Changes to a minibinder against a methyl-accepting chemotaxis protein

The binder covers a long strip of a methyl-accepting chemotaxis protein from Lacrimispora saccharolytica, running along the target's C-terminal helix and onto the short tail beyond it. This surface mixes hydrophobic side chains with polar and charged ones. The binder has 94 residues and three helices.

Target sequence: MQIYETIQQMRQAIDEITTAAGEGAQGTTDIATRVTDIASKTDDVLHQSMENQKSAEKLDEMVGFFQL

Starting design: SPAMQRLIRAAKALAKYLLAKSREVIANIRDLMDNPDLRPLLLRVAKQNAAAADKTARKLRSRYGGSDNEDVQEIIKVVEGIADEWKELVGELQ

Co-folded model of the target and the binder:
């Protein structure tokens, strides 16, 4: 019966679209996680570098006061 | 002078702290360096830290390299090591 065959073809197309949509959503989530990780680590580098600069400046100051 | 001994020991503690913190930053930069868009920023950070450590290391060696104070000699070695580790990273980023 042609109507039955058409319905089965529609079901197969829907399943393929659903699978493709699921894979796309997974890929997008993975990319967002990676971007968030890169942003967080970049912020850490910048913040830690600023704190490093303050410590280096303090050390340079202390060294300047040595009386040997 | 007891006050000078305390200053020198505090500077040694700070130098060792700075070495440990420099290694943390260097490790984080190594984790990021495969990102080409970040390389100019990472290189700038590495060069600035290398220049700062090298300046202090040269001051220490020039002024105090002849000292027989063991803590002073250790400070010199630690700060020269900091400069060397940052310079190595600069080479990796270029």
């Amino acid at each position: 019966m042609q109507i039955y065959e058409t319905i089965q073809q529609m079901r197969q197309a829907i399943d393929e679209i659903t699978t493709a949509a699921g894979e796309g959503a997974q890929g997008t989530t993975d990319i967002a996680t990676r971007v968030t990780d890169i942003a967080s680590k970049t912020d850490d580098v910048l913040h830690q570098s600023m704190e490093n600069q303050k410590s280096a400046e303090k050390l340079d100051e202390m060294v300047g006061f040595f009386q040997l | 002078s007891p006050a000078m001994q305390r200053l020198i020991r505090a500077a040694k503690a700070l130098a060792k702290y700075l070495l440990a913190k420099s290694r943390e930053v260097i490790a984080n930069i190594r984790d990021l360096m495969d990102n080409p868009d970040l390389r100019p920023l990472l290189l700038r950070v590495a060069k600035q830290n290398a220049a700062a450590a090298d300046k202090t290391a040269r001051k220490l060696r020039s002024r105090y390299g002849g000292s027989d104070n063991e803590d002073v000699q250790e400070i010199i070695k630690v700060v020269e090591g900091i400069a060397d580790e940052w310079k190595e990273l600069v080479g990796e980023l270029q």

All structures and effects here are computed, not measured, and come from comparing predicted interfaces. Each round alters the working design, the best one so far, which is initially the starting design.

Round 1. L32H is predicted to weaken binding greatly. In binder helix 1, L32 lies against target I38 and K41, at one end of the strip. The histidine variant has no reliable placement on the target, so its contacts are unknown. A polar ring is probably a poor partner for isoleucine and the hydrocarbon stem of lysine. L32 stays.

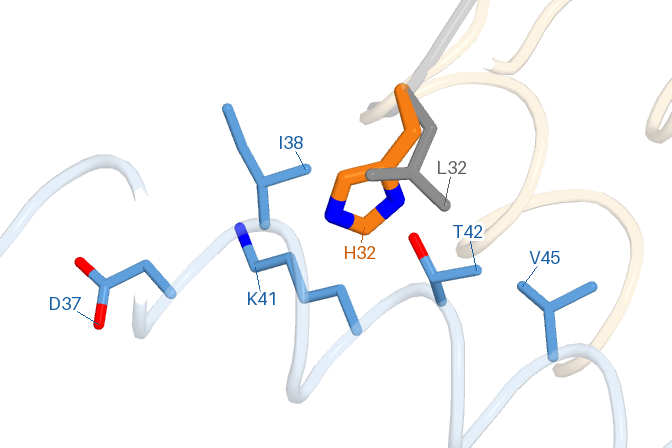
L32H near target I38, K41 and V45, with the variant overlaid on the earlier pose, the old side chain gray, the new one orange and target residues blue. Here and below, any dashes link polar atoms that lie close in one sampled model; only those that persist from model to model count as bonds in the text.

Round 2. L18H with I75F gives a much poorer predicted binder. L18, in helix 1, rests on target N52 and A56, while I75, in helix 3, meets target F66. The variant cannot be positioned with confidence. Added polarity at 18 or added bulk at 75 could be responsible, and neither change is kept.

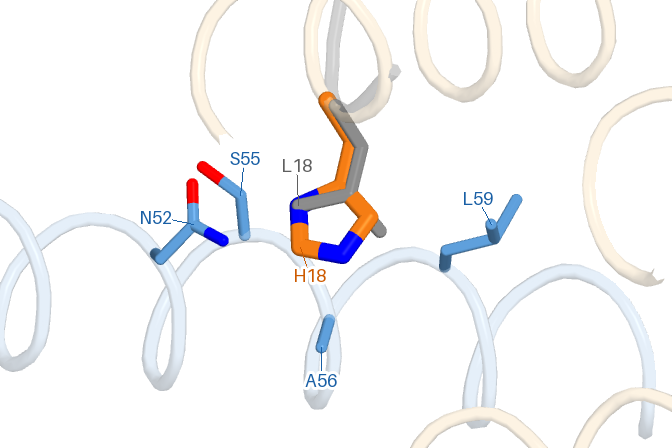
L18H, overlaid on the earlier pose, with target N52, S55, A56 and L59.

Round 3. M4I and K59H together score far below the working design. Binder M4, early in helix 1, contacts target F66 and Q67, and binder K59, in helix 2, forms a salt bridge with target D60. No dependable complex emerges. Isoleucine lacks methionine's flexible reach, and histidine is shorter than lysine and mostly uncharged, so either could contribute.

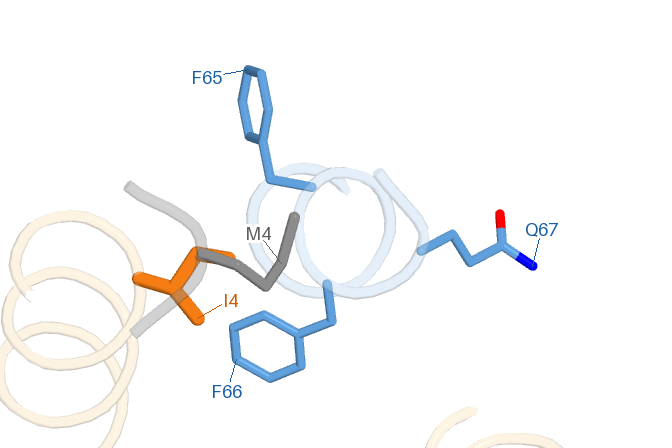
M4I beside target F65, F66 and Q67.

Round 4. L38F is predicted to be harmful. Binder L38, in helix 2, only grazes target I38 and T42, and the variant's position is uncertain. Such light contact does little to explain the result, although a rigid ring may crowd this edge of the interface or the binder's own helices.

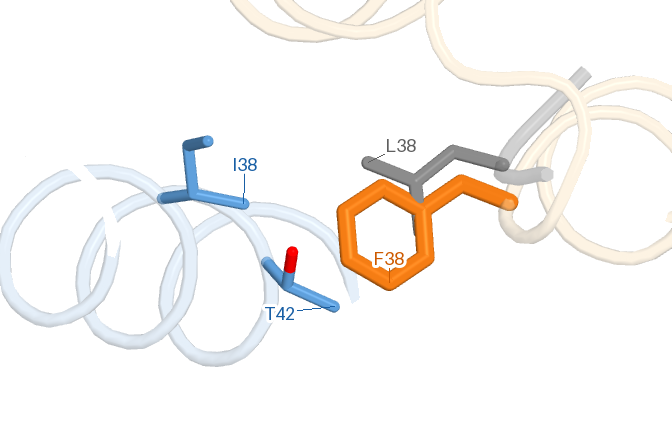
L38F next to target I38 and T42.

Round 5. The pair L41N and I75V scores below the working design. Binder L41, in helix 2, meets target L46, and binder I75 meets target F66. The new contacts cannot be read because the docking is unreliable. Both changes remove hydrophobic surface, one through polarity and one through shortening, which may account for the loss.

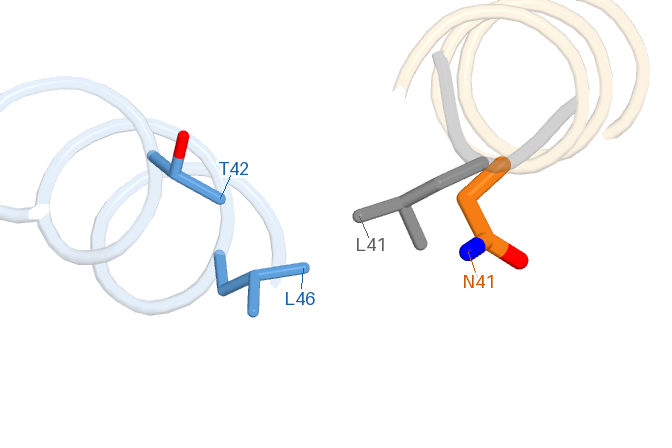
L41N with target T42 and L46, the variant superimposed on the earlier pose.

Round 6. A11R makes a far poorer predicted binder. In helix 1, the small methyl group of A11 sits against target M62 and F66. With arginine there, the binder finds no convincing position. The likely reason is that a long, charged side chain has neither room nor a suitable partner in this hydrophobic patch.

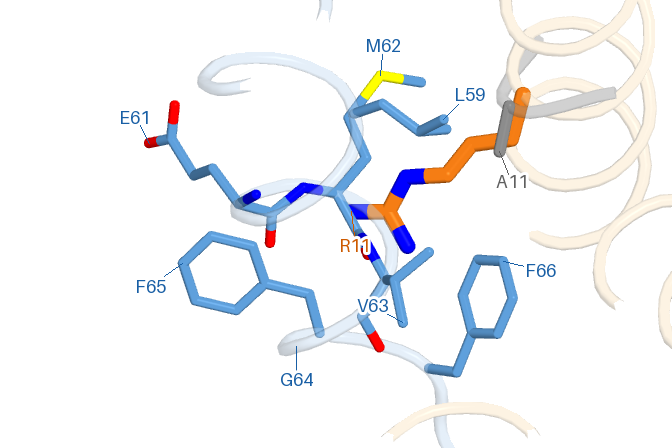
A11R, superimposed on the earlier pose, among target L59, M62, V63 and F66.

Round 7. Combining K21Y with K59A is predicted to weaken binding sharply. Binder K21, in helix 1, just brushes target N52, whereas binder K59 pairs with target D60. The variant's binding mode is unresolved. Alanine cannot form that salt bridge, and this echoes round 3, but both rounds carry another change, so the lysine's importance remains an inference.

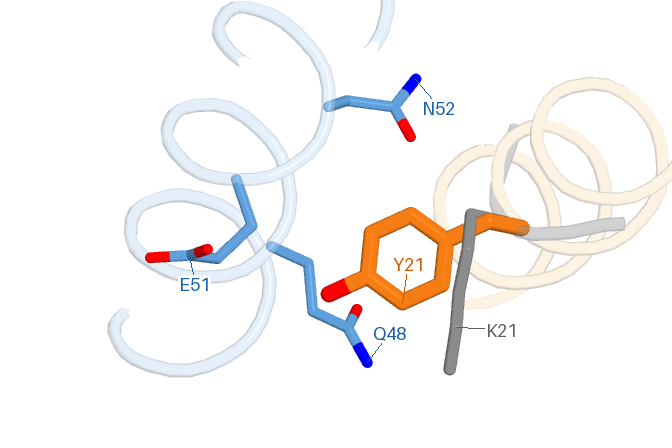
K21Y near target Q48, E51 and N52, shown on the earlier pose.

Round 8. M4E with Y64F scores far below the working design. Binder Y64, in helix 2, lies against target F66 and L68 and hydrogen-bonds to the backbone of target V63. The variant has no trustworthy placement. Phenylalanine keeps the ring but lacks the hydroxyl, while glutamate at 4 would put a charge beside target F66. The effects cannot be separated.

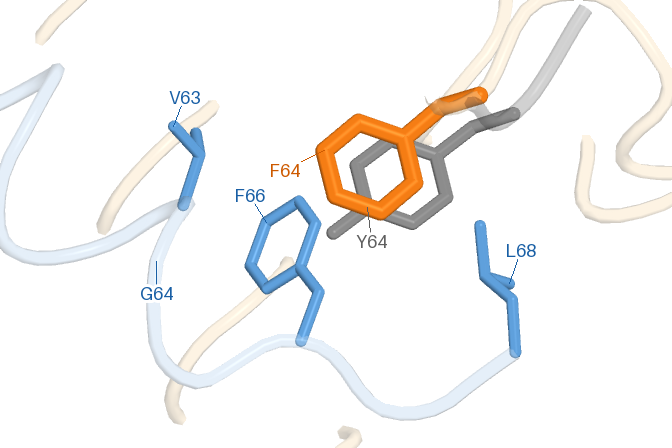
Y64F with target V63, G64, F66 and L68.

Round 9. L14Y and L18N are jointly predicted to be very harmful. These helix 1 leucines lie a turn apart, L14 against target K58 and L59 and L18 against target N52 and A56. The arrangement of the new complex is uncertain. Tyrosine may be too bulky, and asparagine, like histidine in round 2, may be too polar. The working design is still the starting sequence.

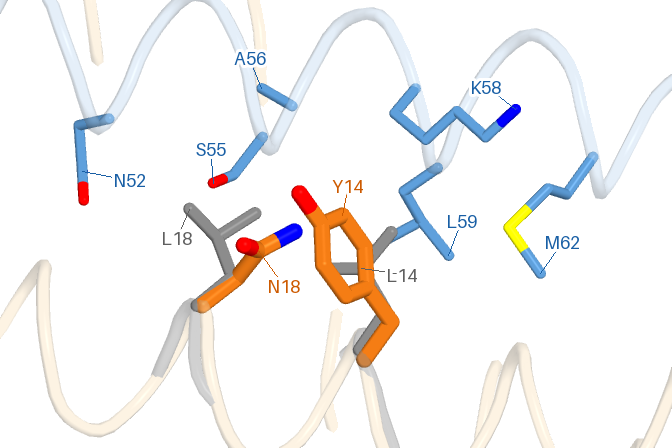
L14Y and L18N on the earlier pose, with target N52, A56, K58 and L59.

Round 10. V45I with N49S is predicted to strengthen binding. In helix 2, binder V45 has only marginal contact with target L46 and S49, whereas I45 meets target T6 and M10, near the target's N terminus. Binder N49 hydrogen-bonds to target S49; the serine gives up that bond and merely grazes target I3. Elsewhere, binder L32 gains target T42 and V45, and binder L41 gains target Q9. Extra hydrophobic contact may outweigh the lost bond, though neither change is tested alone. Both enter the working design.

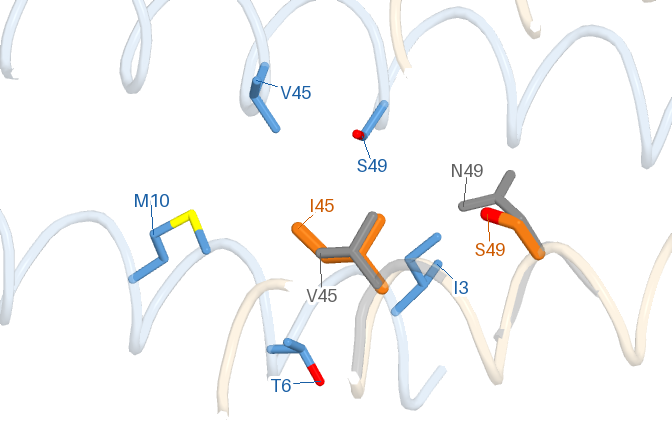
V45I and N49S with target I3, T6, M10, V45 and S49, the old binder overlaid on the new pose.

Round 11. I8M is predicted to weaken binding greatly. Binder I8, in helix 1, presses against target F66, and the methionine variant cannot be placed reliably. Both residues are hydrophobic, so the compact, branched shape of isoleucine may be what matters, but the contacts do not explain so large an effect. I8 stays.

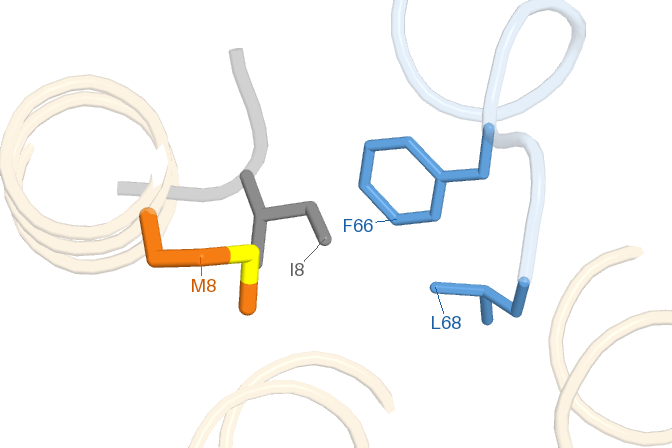
I8M beside target F66 and L68, with the variant set on the earlier pose.

Round 12. S49Q and T56I yield a better predicted binder. In helix 2, the longer Q49 replaces serine's faint contact with a hydrogen bond to the backbone of target S49. Binder T56 hydrogen-bonds to target D60, while I56 instead lies across target A56, L59 and D60, plausibly covering hydrophobic surface that threonine cannot. Binder A15, L32 and L42 lose contact with target L59, V45 and M10, respectively. The gain belongs to the pair, and both changes are carried forward.

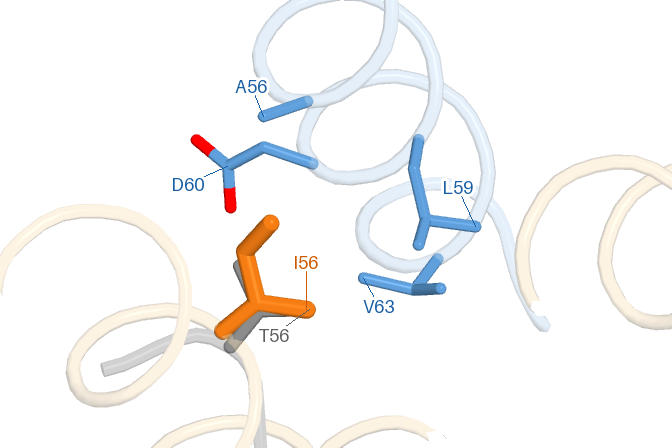
T56I with target A56, L59, D60 and V63.

Round 13. Together, L7I and L14T score below the working design. In helix 1, L7 reaches target M62, F65 and F66, but I7 retains only F66. Likewise, T14 keeps target L59 but loses K58. Binder A15 regains target L59, and binder K59 and Y64 settle against target V63, without making up the difference. The shorter reach of these β-branched side chains is a likely cause, and the leucines remain.

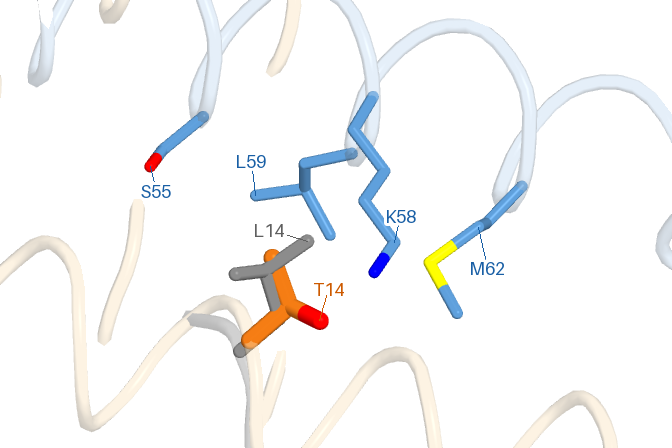
L14T facing target S55, K58, L59 and M62.

Round 14. K21V with N28F is a much poorer predicted binder. In helix 1, V21 makes firmer contact with target N52 than the lysine does. Binder N28 hydrogen-bonds to target Q48, whereas F28 lies against target D44 and V45. Binder L42 also regains target M10, and binder Q49 bonds to target N52. Added contact evidently need not help. Trading a hydrogen bond for a ring beside an acidic residue may be costly, although the change at 21 could share the blame.

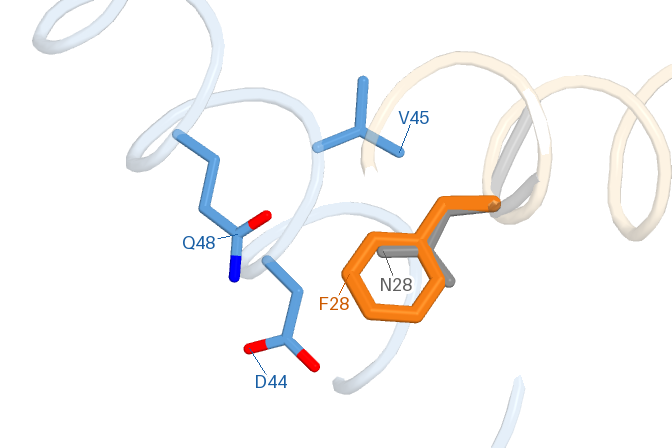
N28F with target D44, V45 and Q48, the old binder superimposed on the new pose.

Round 15. V25L is predicted to be helpful. In helix 1, V25 contacts only target Q48, while L25 spans target V45, Q48 and S49. Nearby, binder L32 exchanges target I38 for target V45. As the sole change, leucine takes the credit, probably because its extra length fills the space between the helices. It joins the working design.

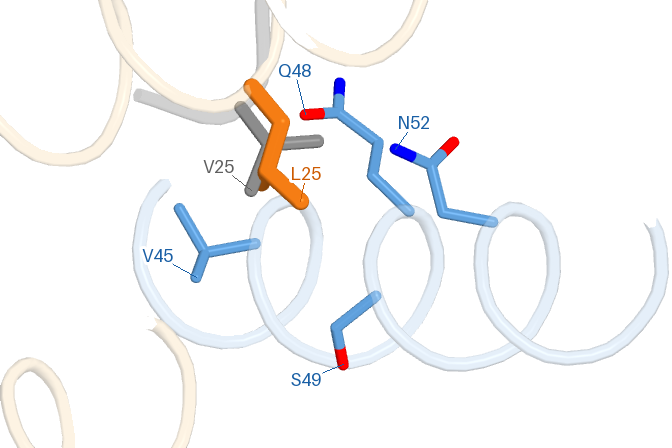
L25, from the change V25L, with target V45, Q48, S49 and N52.

Round 16. I29V with R63K scores about level with the working design. In helix 1, the shorter V29 loosens the contact that I29 makes with target V45. In helix 2, R63 skims target G64, and K63 has no lasting partner. The hydrogen bond from binder S22 to target N52 also disappears. These contacts appear to have some slack, but the changes are not adopted.

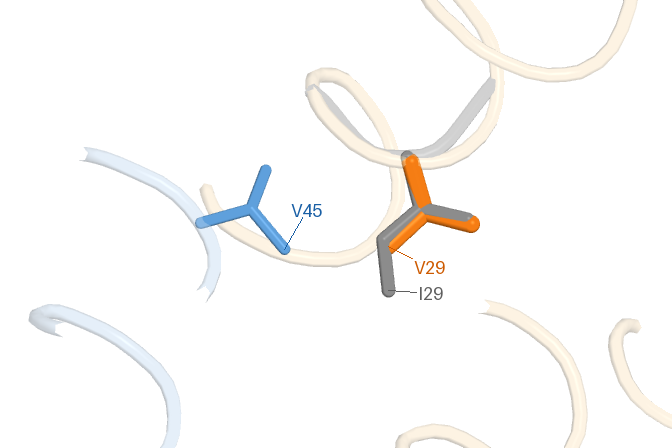
I29V next to target V45.

Round 17. Q48I is predicted to be harmless, with no clear benefit. Binder Q48, in helix 2, lightly touches target Q53, and isoleucine sits against it more closely. A hydrophobic side chain presumably gains little from this polar partner. The working design keeps the glutamine.

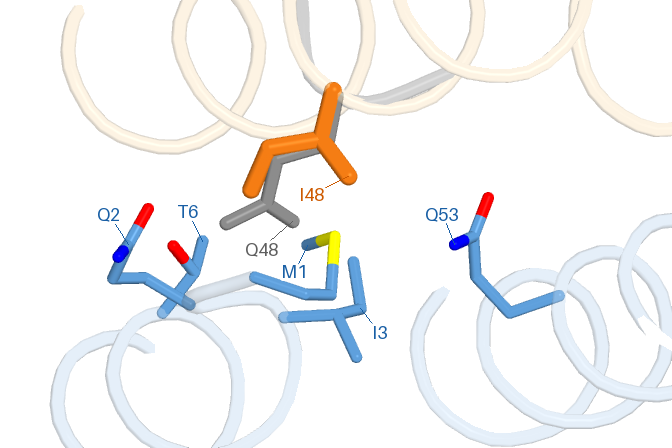
Q48I with target I3, T6 and Q53, the old binder overlaid on the new pose.

Round 18. L7F with L60F is predicted to weaken binding. Binder F7 meets target M62, F65 and F66, just as L7 does. In helix 2, L60 contacts target V63, and F60 adds target L59 and F66. Binder K59 and Y64 also come to rest against target V63. The contacts do not explain the decline, though the larger rings may crowd the patch. Neither change is kept.

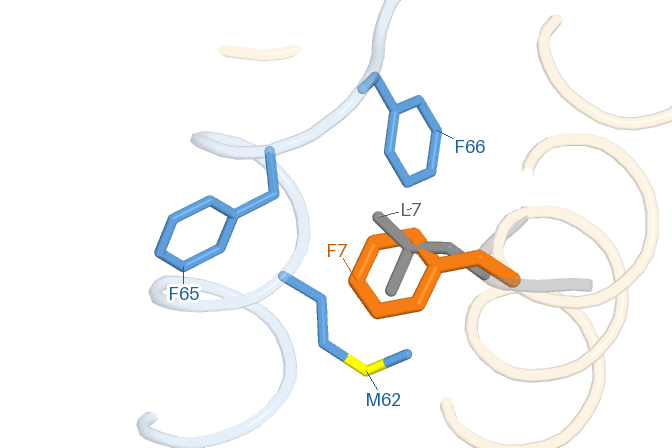
L7F among target M62, F65 and F66.

The best design overall is the one from round 15, which differs from the start by V25L, V45I, N49Q and T56I. It is a far better predicted binder, with a confidently modelled interface. That interface includes a salt bridge from binder K55 to target D60, but not the contacts with the target's N-terminal region seen in round 10.

Final design: SPAMQRLIRAAKALAKYLLAKSRELIANIRDLMDNPDLRPLLLRIAKQQAAAADKIARKLRSRYGGSDNEDVQEIIKVVEGIADEWKELVGELQ

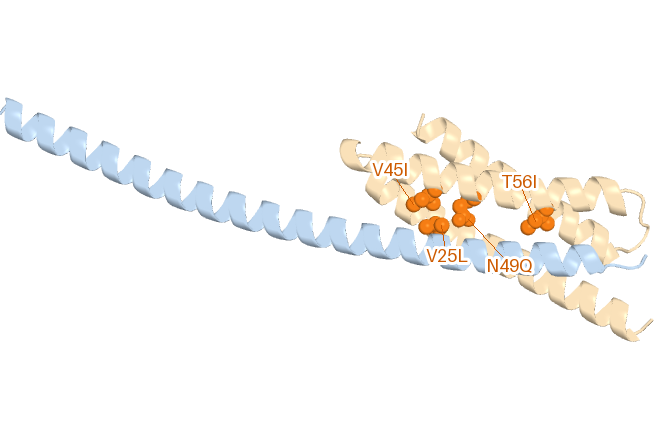
The final complex, with the target pale blue, the binder pale orange and side chains that differ from the start as orange spheres.

For this target, the predictions favor a closely fitted hydrophobic cluster around target M62, F65, F66 and L68. The binder supplies it with M4, L7, I8, V72 and I75, a small alanine at 11, and Y64, which also bonds to the target backbone. Along the target helix, they favor aliphatic side chains with enough reach: binder L14, L18, I56 and L60 over target N52 to V63, and binder L25, L32 and L41 over target K41 to S49. The favored polar partners are binder N28 for target Q48, binder Q49 for the backbone of target S49, and lysines for target D60, although these and many of the hydrophobic choices are not tested singly.

Binder positions 29, 48 and 63 appear tolerant of the changes tried. The clearest things to avoid in the predictions are arginine at binder position 11, histidine at 32, methionine at 8 and phenylalanine at 38. More broadly, they disfavor polar residues in place of the interface leucines, and large rings even where these add contact.